The site on this thioesterase poses a mixed chemical problem. Nonpolar side chains from a helix and neighboring strands lie among charged residues and exposed backbone groups, so a binder has to fit an uneven surface while paying for the water it displaces.

Target sequence: MSVETEIETYRGVVYPWQIDHMDHMNVQFYTACFDAATWHLFAALGMTPGYLKQNRRGMAAVEQRTLYKQELHAGALIRITSGLLEMKPKTIRFLHRMYDTESGAEVASTELVGVHHRHAQGGAVCARHRRAPCRRS

Starting minibinder, 81 residues: SWVAGLSMGMRRRIRRAAGEPLEEFEEFVREHPEILERFARDMGVDLEKAKPLMRTLIRLGFRYLLVVIEEVEEEEAEEAQ

Here is the predicted structure of the unmutated complex.
């Protein structure tokens, strides 16, 4: 599956405190940058945190596949581009690519499937009765 | 689903447009903006904000619509038996 259009969703730098004892960027920092990119991609679609809350919708990642291609060191400048692979009413498949800005090398990528779930079934029914929450069965 | 309300003629035009180069497909969307608008509503997409991704959204929307059209027509054929 190919991505026809990607937009820039993150820019940053690798700080010294984000490096492990092997002098490489912690996997946790890659994840944090990809998470930020996800919020910015969704914002570009109008799916902001405010929109999701107002419409009683949630987003949960149900699948993520990450490839780590090159290590990063403190002071590296990074950017992420993102694109859509598939869209359905309840699911979104998308891709992030992280680059070392100076070299242009792709240092990591991640493909995600997010589930766009509605709280209306459980919330709406329970809100009408107000006595007990609906249970998942 | 609003797809079940599409005429047979419209379903045929959607299938044809999905098999063509992107230019002809984009022309179809311009002639029938309501199709993209309904898709965006189902997905929760704000089309004004999503302009940088519009070409991708149109293509993915059509791929999804083809799947839904096939499902609707299968259900209609089963009900006719």
């Amino acid at each position: 599956m190919s991505v026809e259009t990607e937009i820039e969703t993150y820019r940053g730098v690798v700080y010294p405190w984000q490096i492990d004892h092997m002098d490489h960027m912690n996997v946790q920092f890659y994840t944090a940058c990809f998470d930020a990119a996800t919020w910015h991609l969704f914002a570009a679609l109008g799916m902001t945190p405010g929109y999701l809350k107002q419409n009683r919708r949630g987003m949960a990642a149900v699948e993520q596949r990450t490839l780590y291609k090159q290590e990063l060191h403190a002071g590296a400048l990074i950017r992420i581009t993102s694109g859509l692979l598939e869209m359905k009413p309840k699911t979104i498949r998308f891709l992030h690519r992280m680059y070392d800005t100076e070299s242009g090398a792709e240092v990591a990528s991640t493909e995600l499937v997010g589930v766009h779930h509605r709280h209306a079934q459980g919330g709406a029914v329970c809100a009408r009765h107000r006595r007990a929450p609906c249970r998942r069965s | 689903s609003w797809v079940a309300g599409l005429s047979m003629g419209m379903r045929r035009r959607i299938r044809r447009a999905a098999g063509e180069p992107l230019e002809e497909f984009e022309e179809f969307v311009r002639e029938h903006p309501e199709i993209l608008e309904r898709f965006a509503r189902d997905m929760g997409v704000d089309l004004e904000k999503a302009k940088p991704l519009m070409r991708t959204l149109i293509r993915l929307g059509f791929r999804y619509l083809l799947v839904v059209i096939e499902e609707v027509e299968e259900e209609e054929a089963e009900e006719a038996q």

All structures and outcomes here are computed, with no affinity measurements behind them.

## Design 1: T56Q

Binder T56, in helix 4, hydrogen-bonds to target T5. For the T56Q variant, predicted binding is about the same, and the starting design remains the current lead. Glutamine rests against target E4 and T5 and bonds to the backbone of T5 and L84, apparently an even trade.

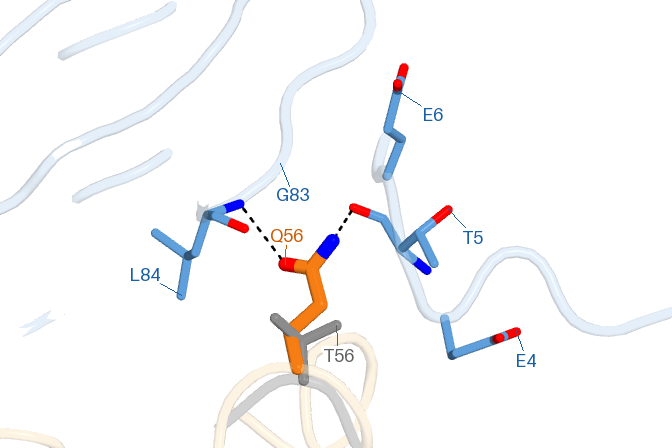
T56Q near target T5 and L84, with the old side chain gray, the new one orange and target residues blue. Each close-up shows one of several predicted models, with close polar atoms joined by dashes; a bond that most other predictions lack is treated as absent in the text.

## Design 2: G44Q+A50I+R59Q

Binder G44 grazes target L45, M47, Y51 and R57, A50 lies against target L45, and R59 forms a salt bridge with target E4. The variant's predicted binding falls far below the current lead's. It has no reliable placement. Loop crowding or loss of the charge pair could be responsible.

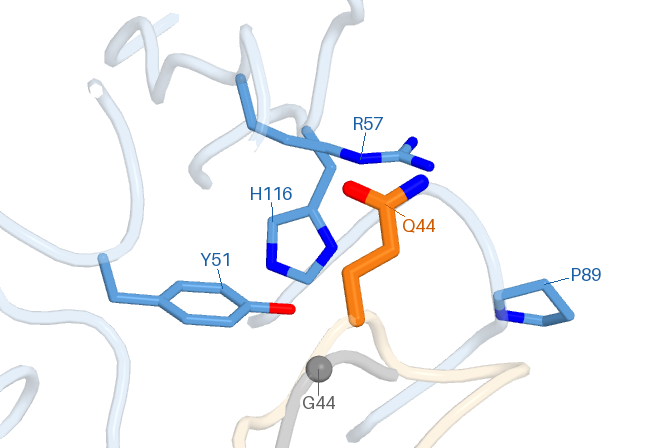
G44Q with target Y51, R57, P89 and H116.

## Design 3: L60Y

Binder L60, in helix 4, covers target strand residues L84, L85 and E86. In the L60Y variant, modelled recognition is poorer than in the current lead. Its position is uncertain, but tyrosine may be too bulky against this strand.

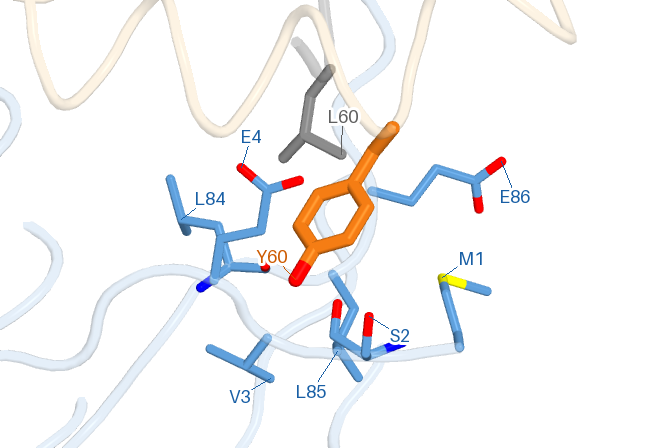
L60Y overlaid on the earlier pose, beside target L84, L85 and E86.

## Design 4: R41E

Binder R41, in helix 3, has no lasting target contact. The computed call on R41E is favorable, and it becomes the current lead. Glutamate brushes target R57, while binder T56 loses a hydrogen bond to target T5. Reversing the charge plausibly relieves repulsion from that arginine.

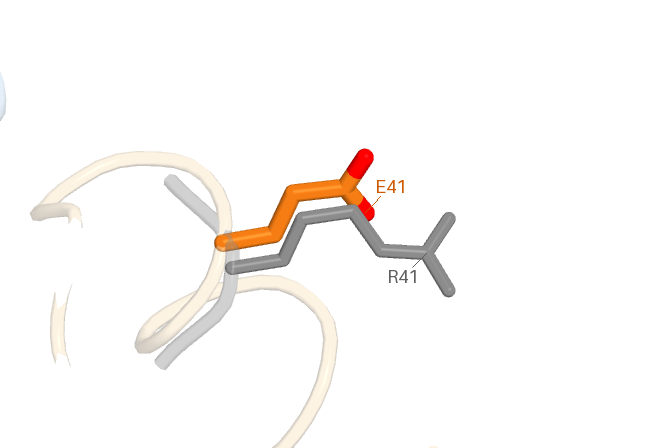
R41E, with no target residue close enough to draw.

## Design 5: K49H+T56A

Binder K49 leans on target G46, and T56 now only skims target E4, T5 and L84. Per the model, K49H+T56A probably impairs recognition severely. No dependable complex emerges, and the effects of the two swaps cannot be separated.

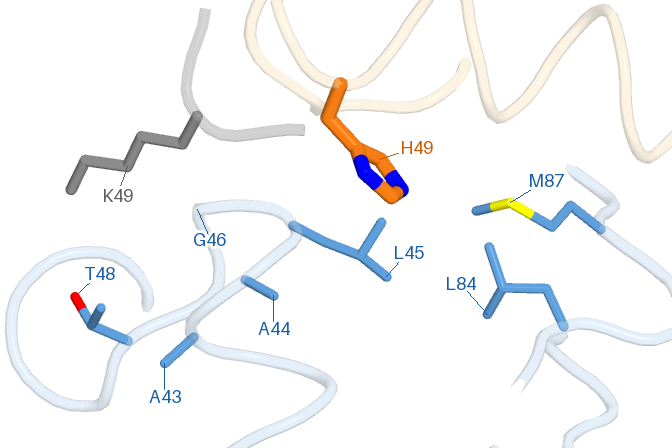
K49H overlaid on the earlier pose, near target L45 and G46.

## Design 6: Y64K

Binder Y64, in helix 4, sits against target K88 and P89. The Y64K variant is predicted to bind far worse. Its contacts are unresolved, but losing the ring and putting a positive charge near target K88 are likely costs.

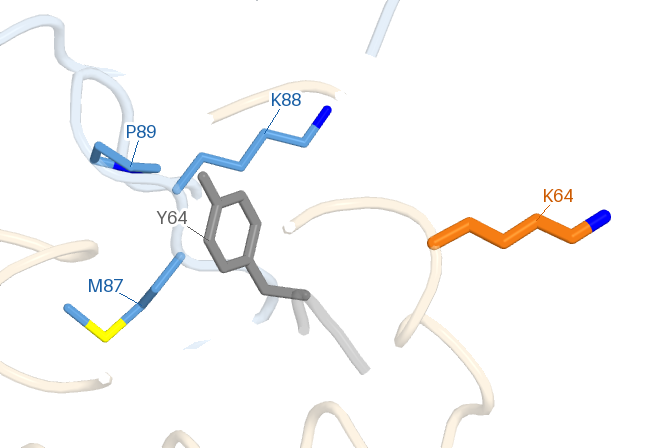
Y64K overlaid on the earlier pose, beside target M87, K88 and P89.

## Design 7: R13K

Binder R13, in helix 1, makes no persistent target contact. The R13K variant's predicted binding roughly parallels the current lead's, and the swap is not kept. Lysine also stays off the target and preserves the charge, which probably explains the tie.

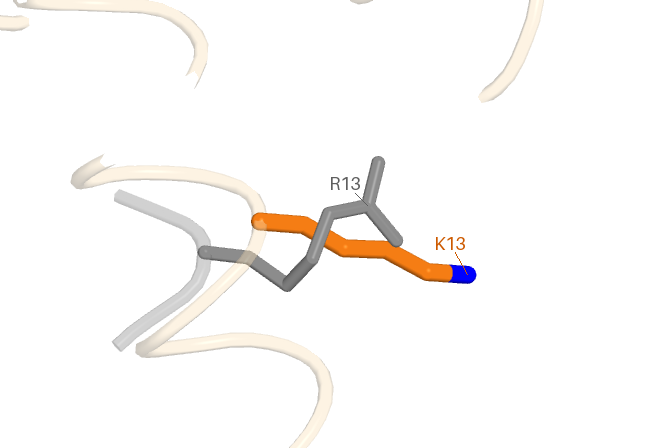
R13K, with no target residue in drawing range.

## Design 8: L53F

Binder L53, in the loop before helix 4, touches target I7 and L45. In the L53F variant, predicted recognition improves, so the swap joins R41E in the current lead.

Phenylalanine keeps both contacts and also reaches target T5, L41 and L84, probably filling the nonpolar patch between helix and strands more completely. Elsewhere, binder E41 gains a backbone hydrogen bond to target R57, while binder M43 and L57 lose contact with target P89 and L45, respectively.

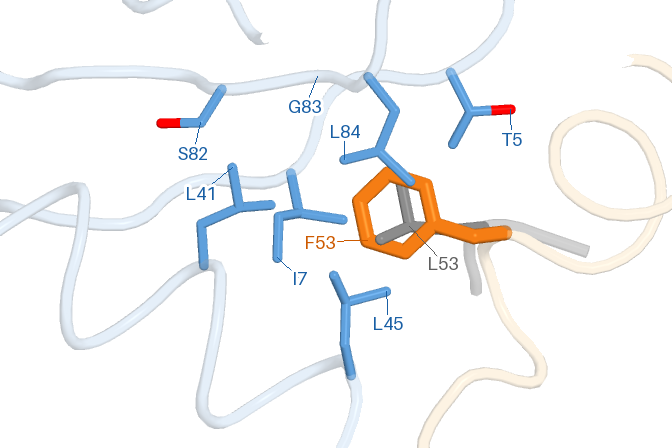
L53F among target T5, I7, L41, L45 and L84.

## Design 9: F39Y+E41Q+K49R

Binder F39 contacts target M87, the E41 backbone bonds to target R57 and R118, and K49 meets target G46. The predicted effect on binding is unfavorable.

Y39 adds a hydrogen bond to the target M87 backbone and R49 keeps its contact, but Q41 disengages and binder R55 loses a salt bridge with target E4. Removing negative charge near the target arginines may be the cost, though that swap is not isolated.

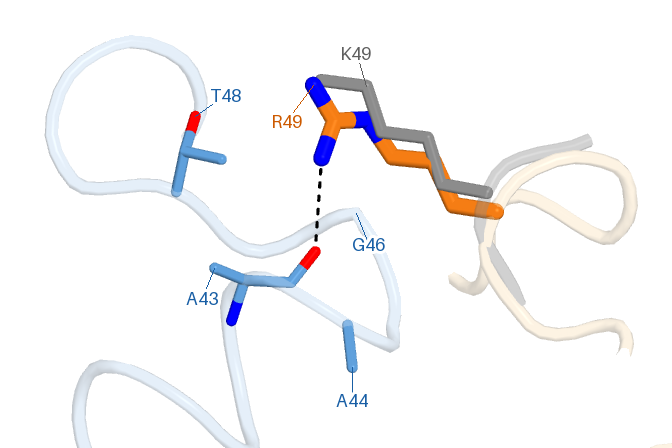
K49R near target A43, A44, G46 and T48.

## Design 10: T56M

Binder T56 lightly touches target E4, T5 and L84. Per the model, T56M probably weakens recognition greatly. The binder finds no settled position. Unlike threonine or glutamine, methionine cannot donate a side-chain hydrogen bond, which may matter beside exposed backbone.

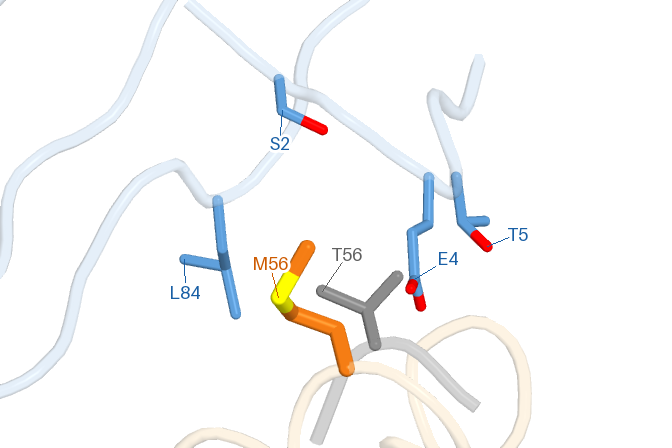
T56M with target S2, E4, T5 and L84.

## Design 11: E34D+D46Q+T56R

Binder E34 has no steady partner, D46 bonds backbone to backbone with target L45, and T56 skims target E4, T5 and L84. This variant is predicted to bind better, and all three swaps enter the current lead.

Q46 keeps the backbone bond, adds one to the target G46 backbone and lies against target G46 and Y51. R56 bonds to the backbone of target L84 and L85, while D34 stays free. Binder V45 and V68 pick up target L45 and P89, respectively, and binder L60 loses target L85. The new hydrogen bonds are a likely source of the gain, though no single swap can be credited.

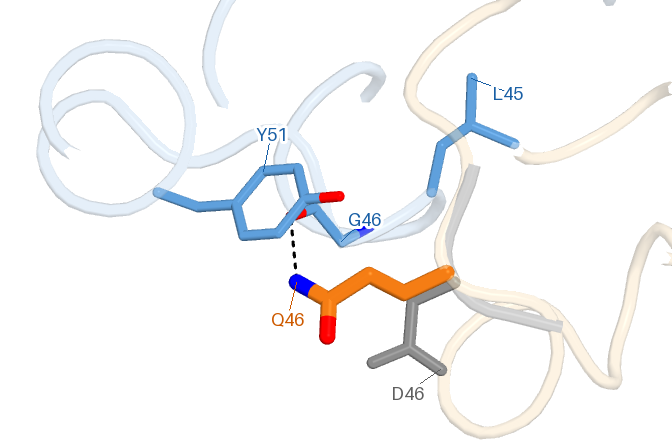
D46Q beside target L45, G46 and Y51.

## Design 12: V45I+P52R

In the binder loop, V45 rests on target L45 and P52 grazes target T5 and I7. The variant's modelled binding underperforms the current lead by a wide margin. No trustworthy arrangement results. Either extra bulk at 45 or lost proline rigidity could disturb the loop.

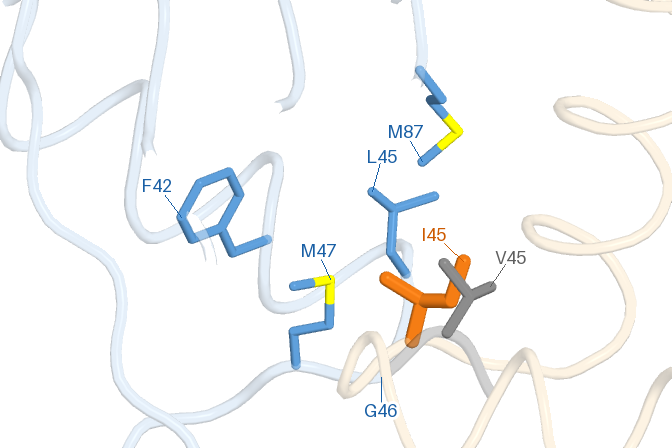
V45I overlaid on the earlier pose, near target L45, G46 and M47.

## Design 13: K49W+L57Q+L60E

Binder K49 touches target G46, L57 touches target M87, and L60 spans target L84, E86 and M87. Predicted recognition is far poorer than in the current lead. The interface is undefined. Making two leucines polar, with one now acidic near target E86, is plausibly costly, and tryptophan may contribute.

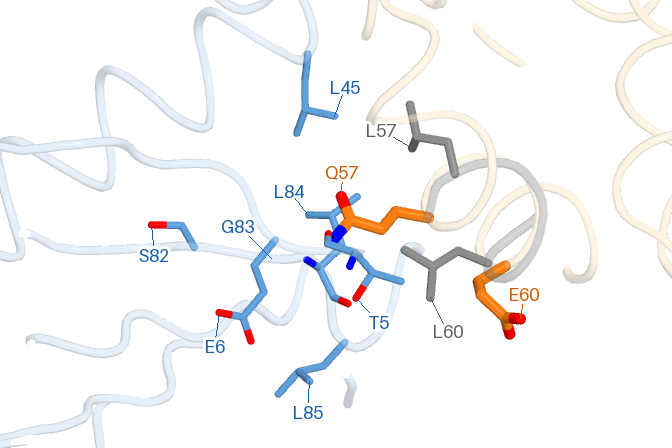
L57Q+L60E near target L45, L84 and L85.

## Design 14: E20K

Binder E20 lies in a loop without stable target contact. The computed call on E20K is about neutral, and the current lead stands. Lysine finds no partner either, so charge here seems to matter little.

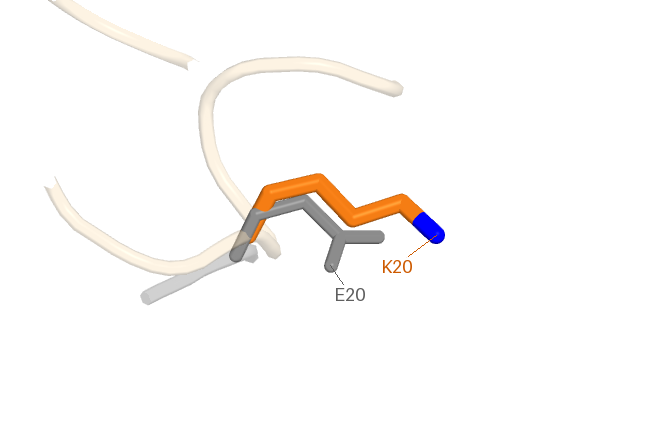
E20K, with no target residue near enough to show.

## Design 15: F25Q+P52R

Binder F25, in helix 2, has no regular target contact, and P52 brushes target T5 and I7. Per the model, F25Q+P52R probably enhances recognition, and both swaps are carried forward.

R52 settles against target I7, while Q25 stays off the interface. The firmer contact may help, but an indirect effect of F25Q is possible. Since R52 is tolerated here, V45I becomes the likelier culprit in design 12.

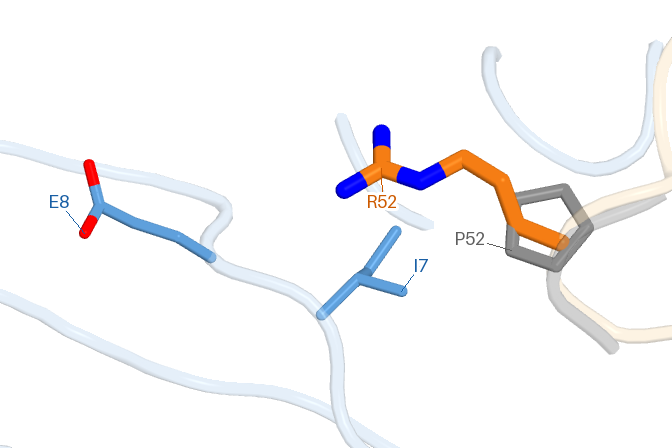
P52R beside target I7 and E8.

## Design 16: V3L+Q46D+R56Q

Binder V3 is off the interface, Q46 engages target L45, G46 and Y51, and R56 touches target T5 and bonds to the L84 and L85 backbone. This variant is expected to bind far worse.

L3 stays free, D46 retains only the backbone bond to target L45, and Q56 holds only target L84. Binder R59 gains a salt bridge with target E4, while binder L60 loses target E86. The thinner hydrogen bonding suggests that Q46, R56 or both support the current lead.

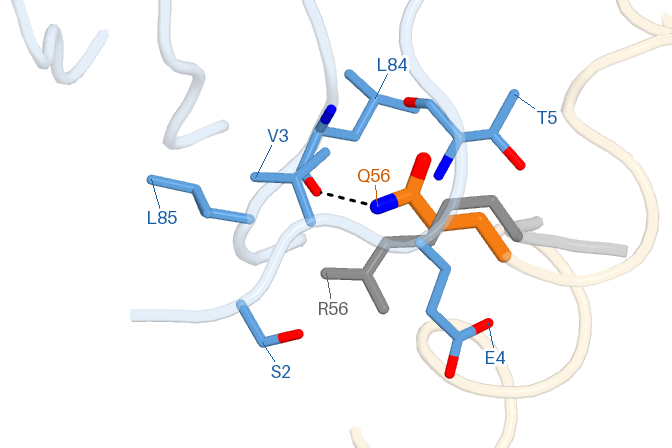
R56Q near target T5, L84 and L85.

## Design 17: G61F

Binder G61, in helix 4, makes no sustained target contact. The G61F variant's predicted binding trails the current lead badly. It cannot be placed reliably, and target contacts offer no explanation. A large ring might disrupt the binder's own packing.

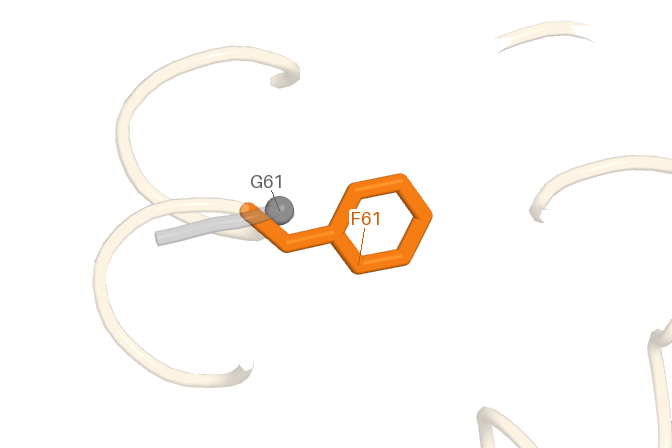
G61F, with no target residue close enough to appear.

## Design 18: Y64R

Binder Y64 still lies against target K88 and P89. In the Y64R variant, computed recognition is much poorer. No clear binding mode appears. As with lysine, a flexible cation seems a poor substitute for a ring beside proline and lysine.

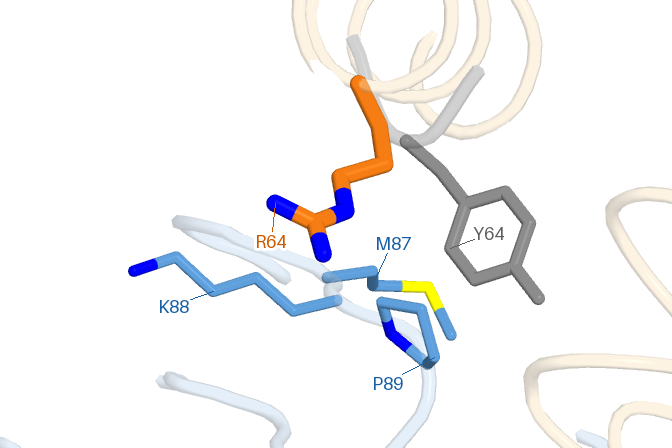
Y64R with target M87, K88 and P89.

## Design 19: R56F

Binder R56 contacts target T5 and bonds to the backbone of target L84 and L85. The predicted effect of R56F is strongly unfavorable. The geometry is uncertain, but phenylalanine cannot supply those hydrogen bonds, echoing methionine at this position.

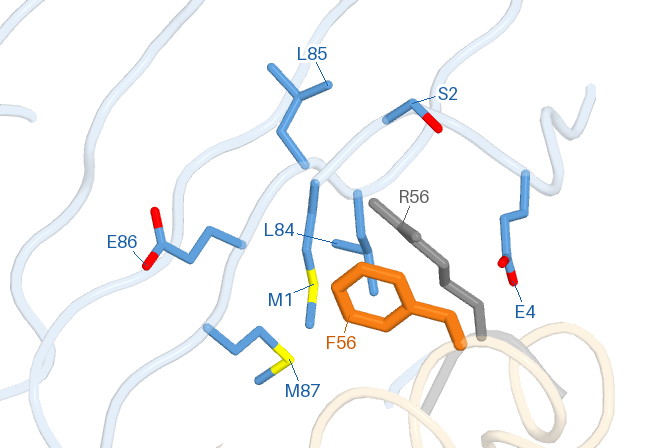
R56F near target E4, L84 and L85.

## The final design and what the target favors

Design 15 is the best overall, with predicted binding far better than the start. It carries F25Q+E34D+R41E+D46Q+P52R+L53F+T56R.

Final sequence: SWVAGLSMGMRRRIRRAAGEPLEEQEEFVREHPDILERFAEDMGVQLEKAKRFMRRLIRLGFRYLLVVIEEVEEEEAEEAQ

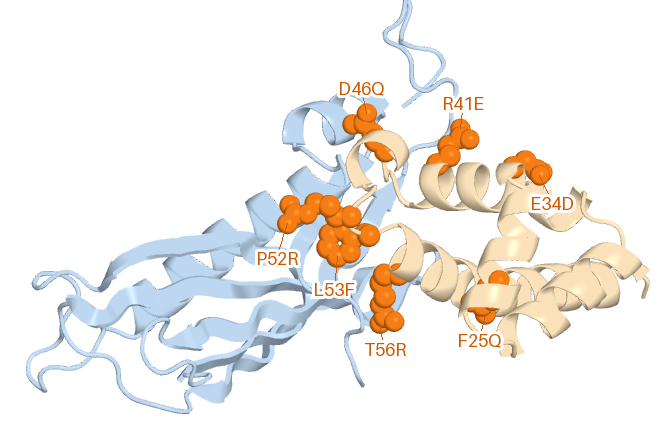
The final complex, with the target pale blue, the binder pale orange and side chains that differ from the start as orange spheres.

The predictions favor a nonpolar center bordered by hydrogen bonds to target backbone. Binder position 53 does better with phenylalanine than leucine, covering target I7, L41, L45 and L84. Binder F39, M43, L57 and L60 surround target M87, and aromatic Y64 lies over target K88 and P89.

At the border, the favored design has long hydrogen-bond donors: binder Q46 for the target G46 backbone, and binder R56 for that of target L84 and L85. These, like binder R52 against target I7, are supported only in combination with other swaps. Glutamate at binder 41, near target R57, is favored over arginine on its own.

The predictions argue against nonpolar side chains at binder 56, positive charge at 64, tyrosine at 60 and a bulky ring at 61. More tentatively, they discourage polar replacements for binder L57 and L60 and added bulk at loop positions 44, 45 and 50.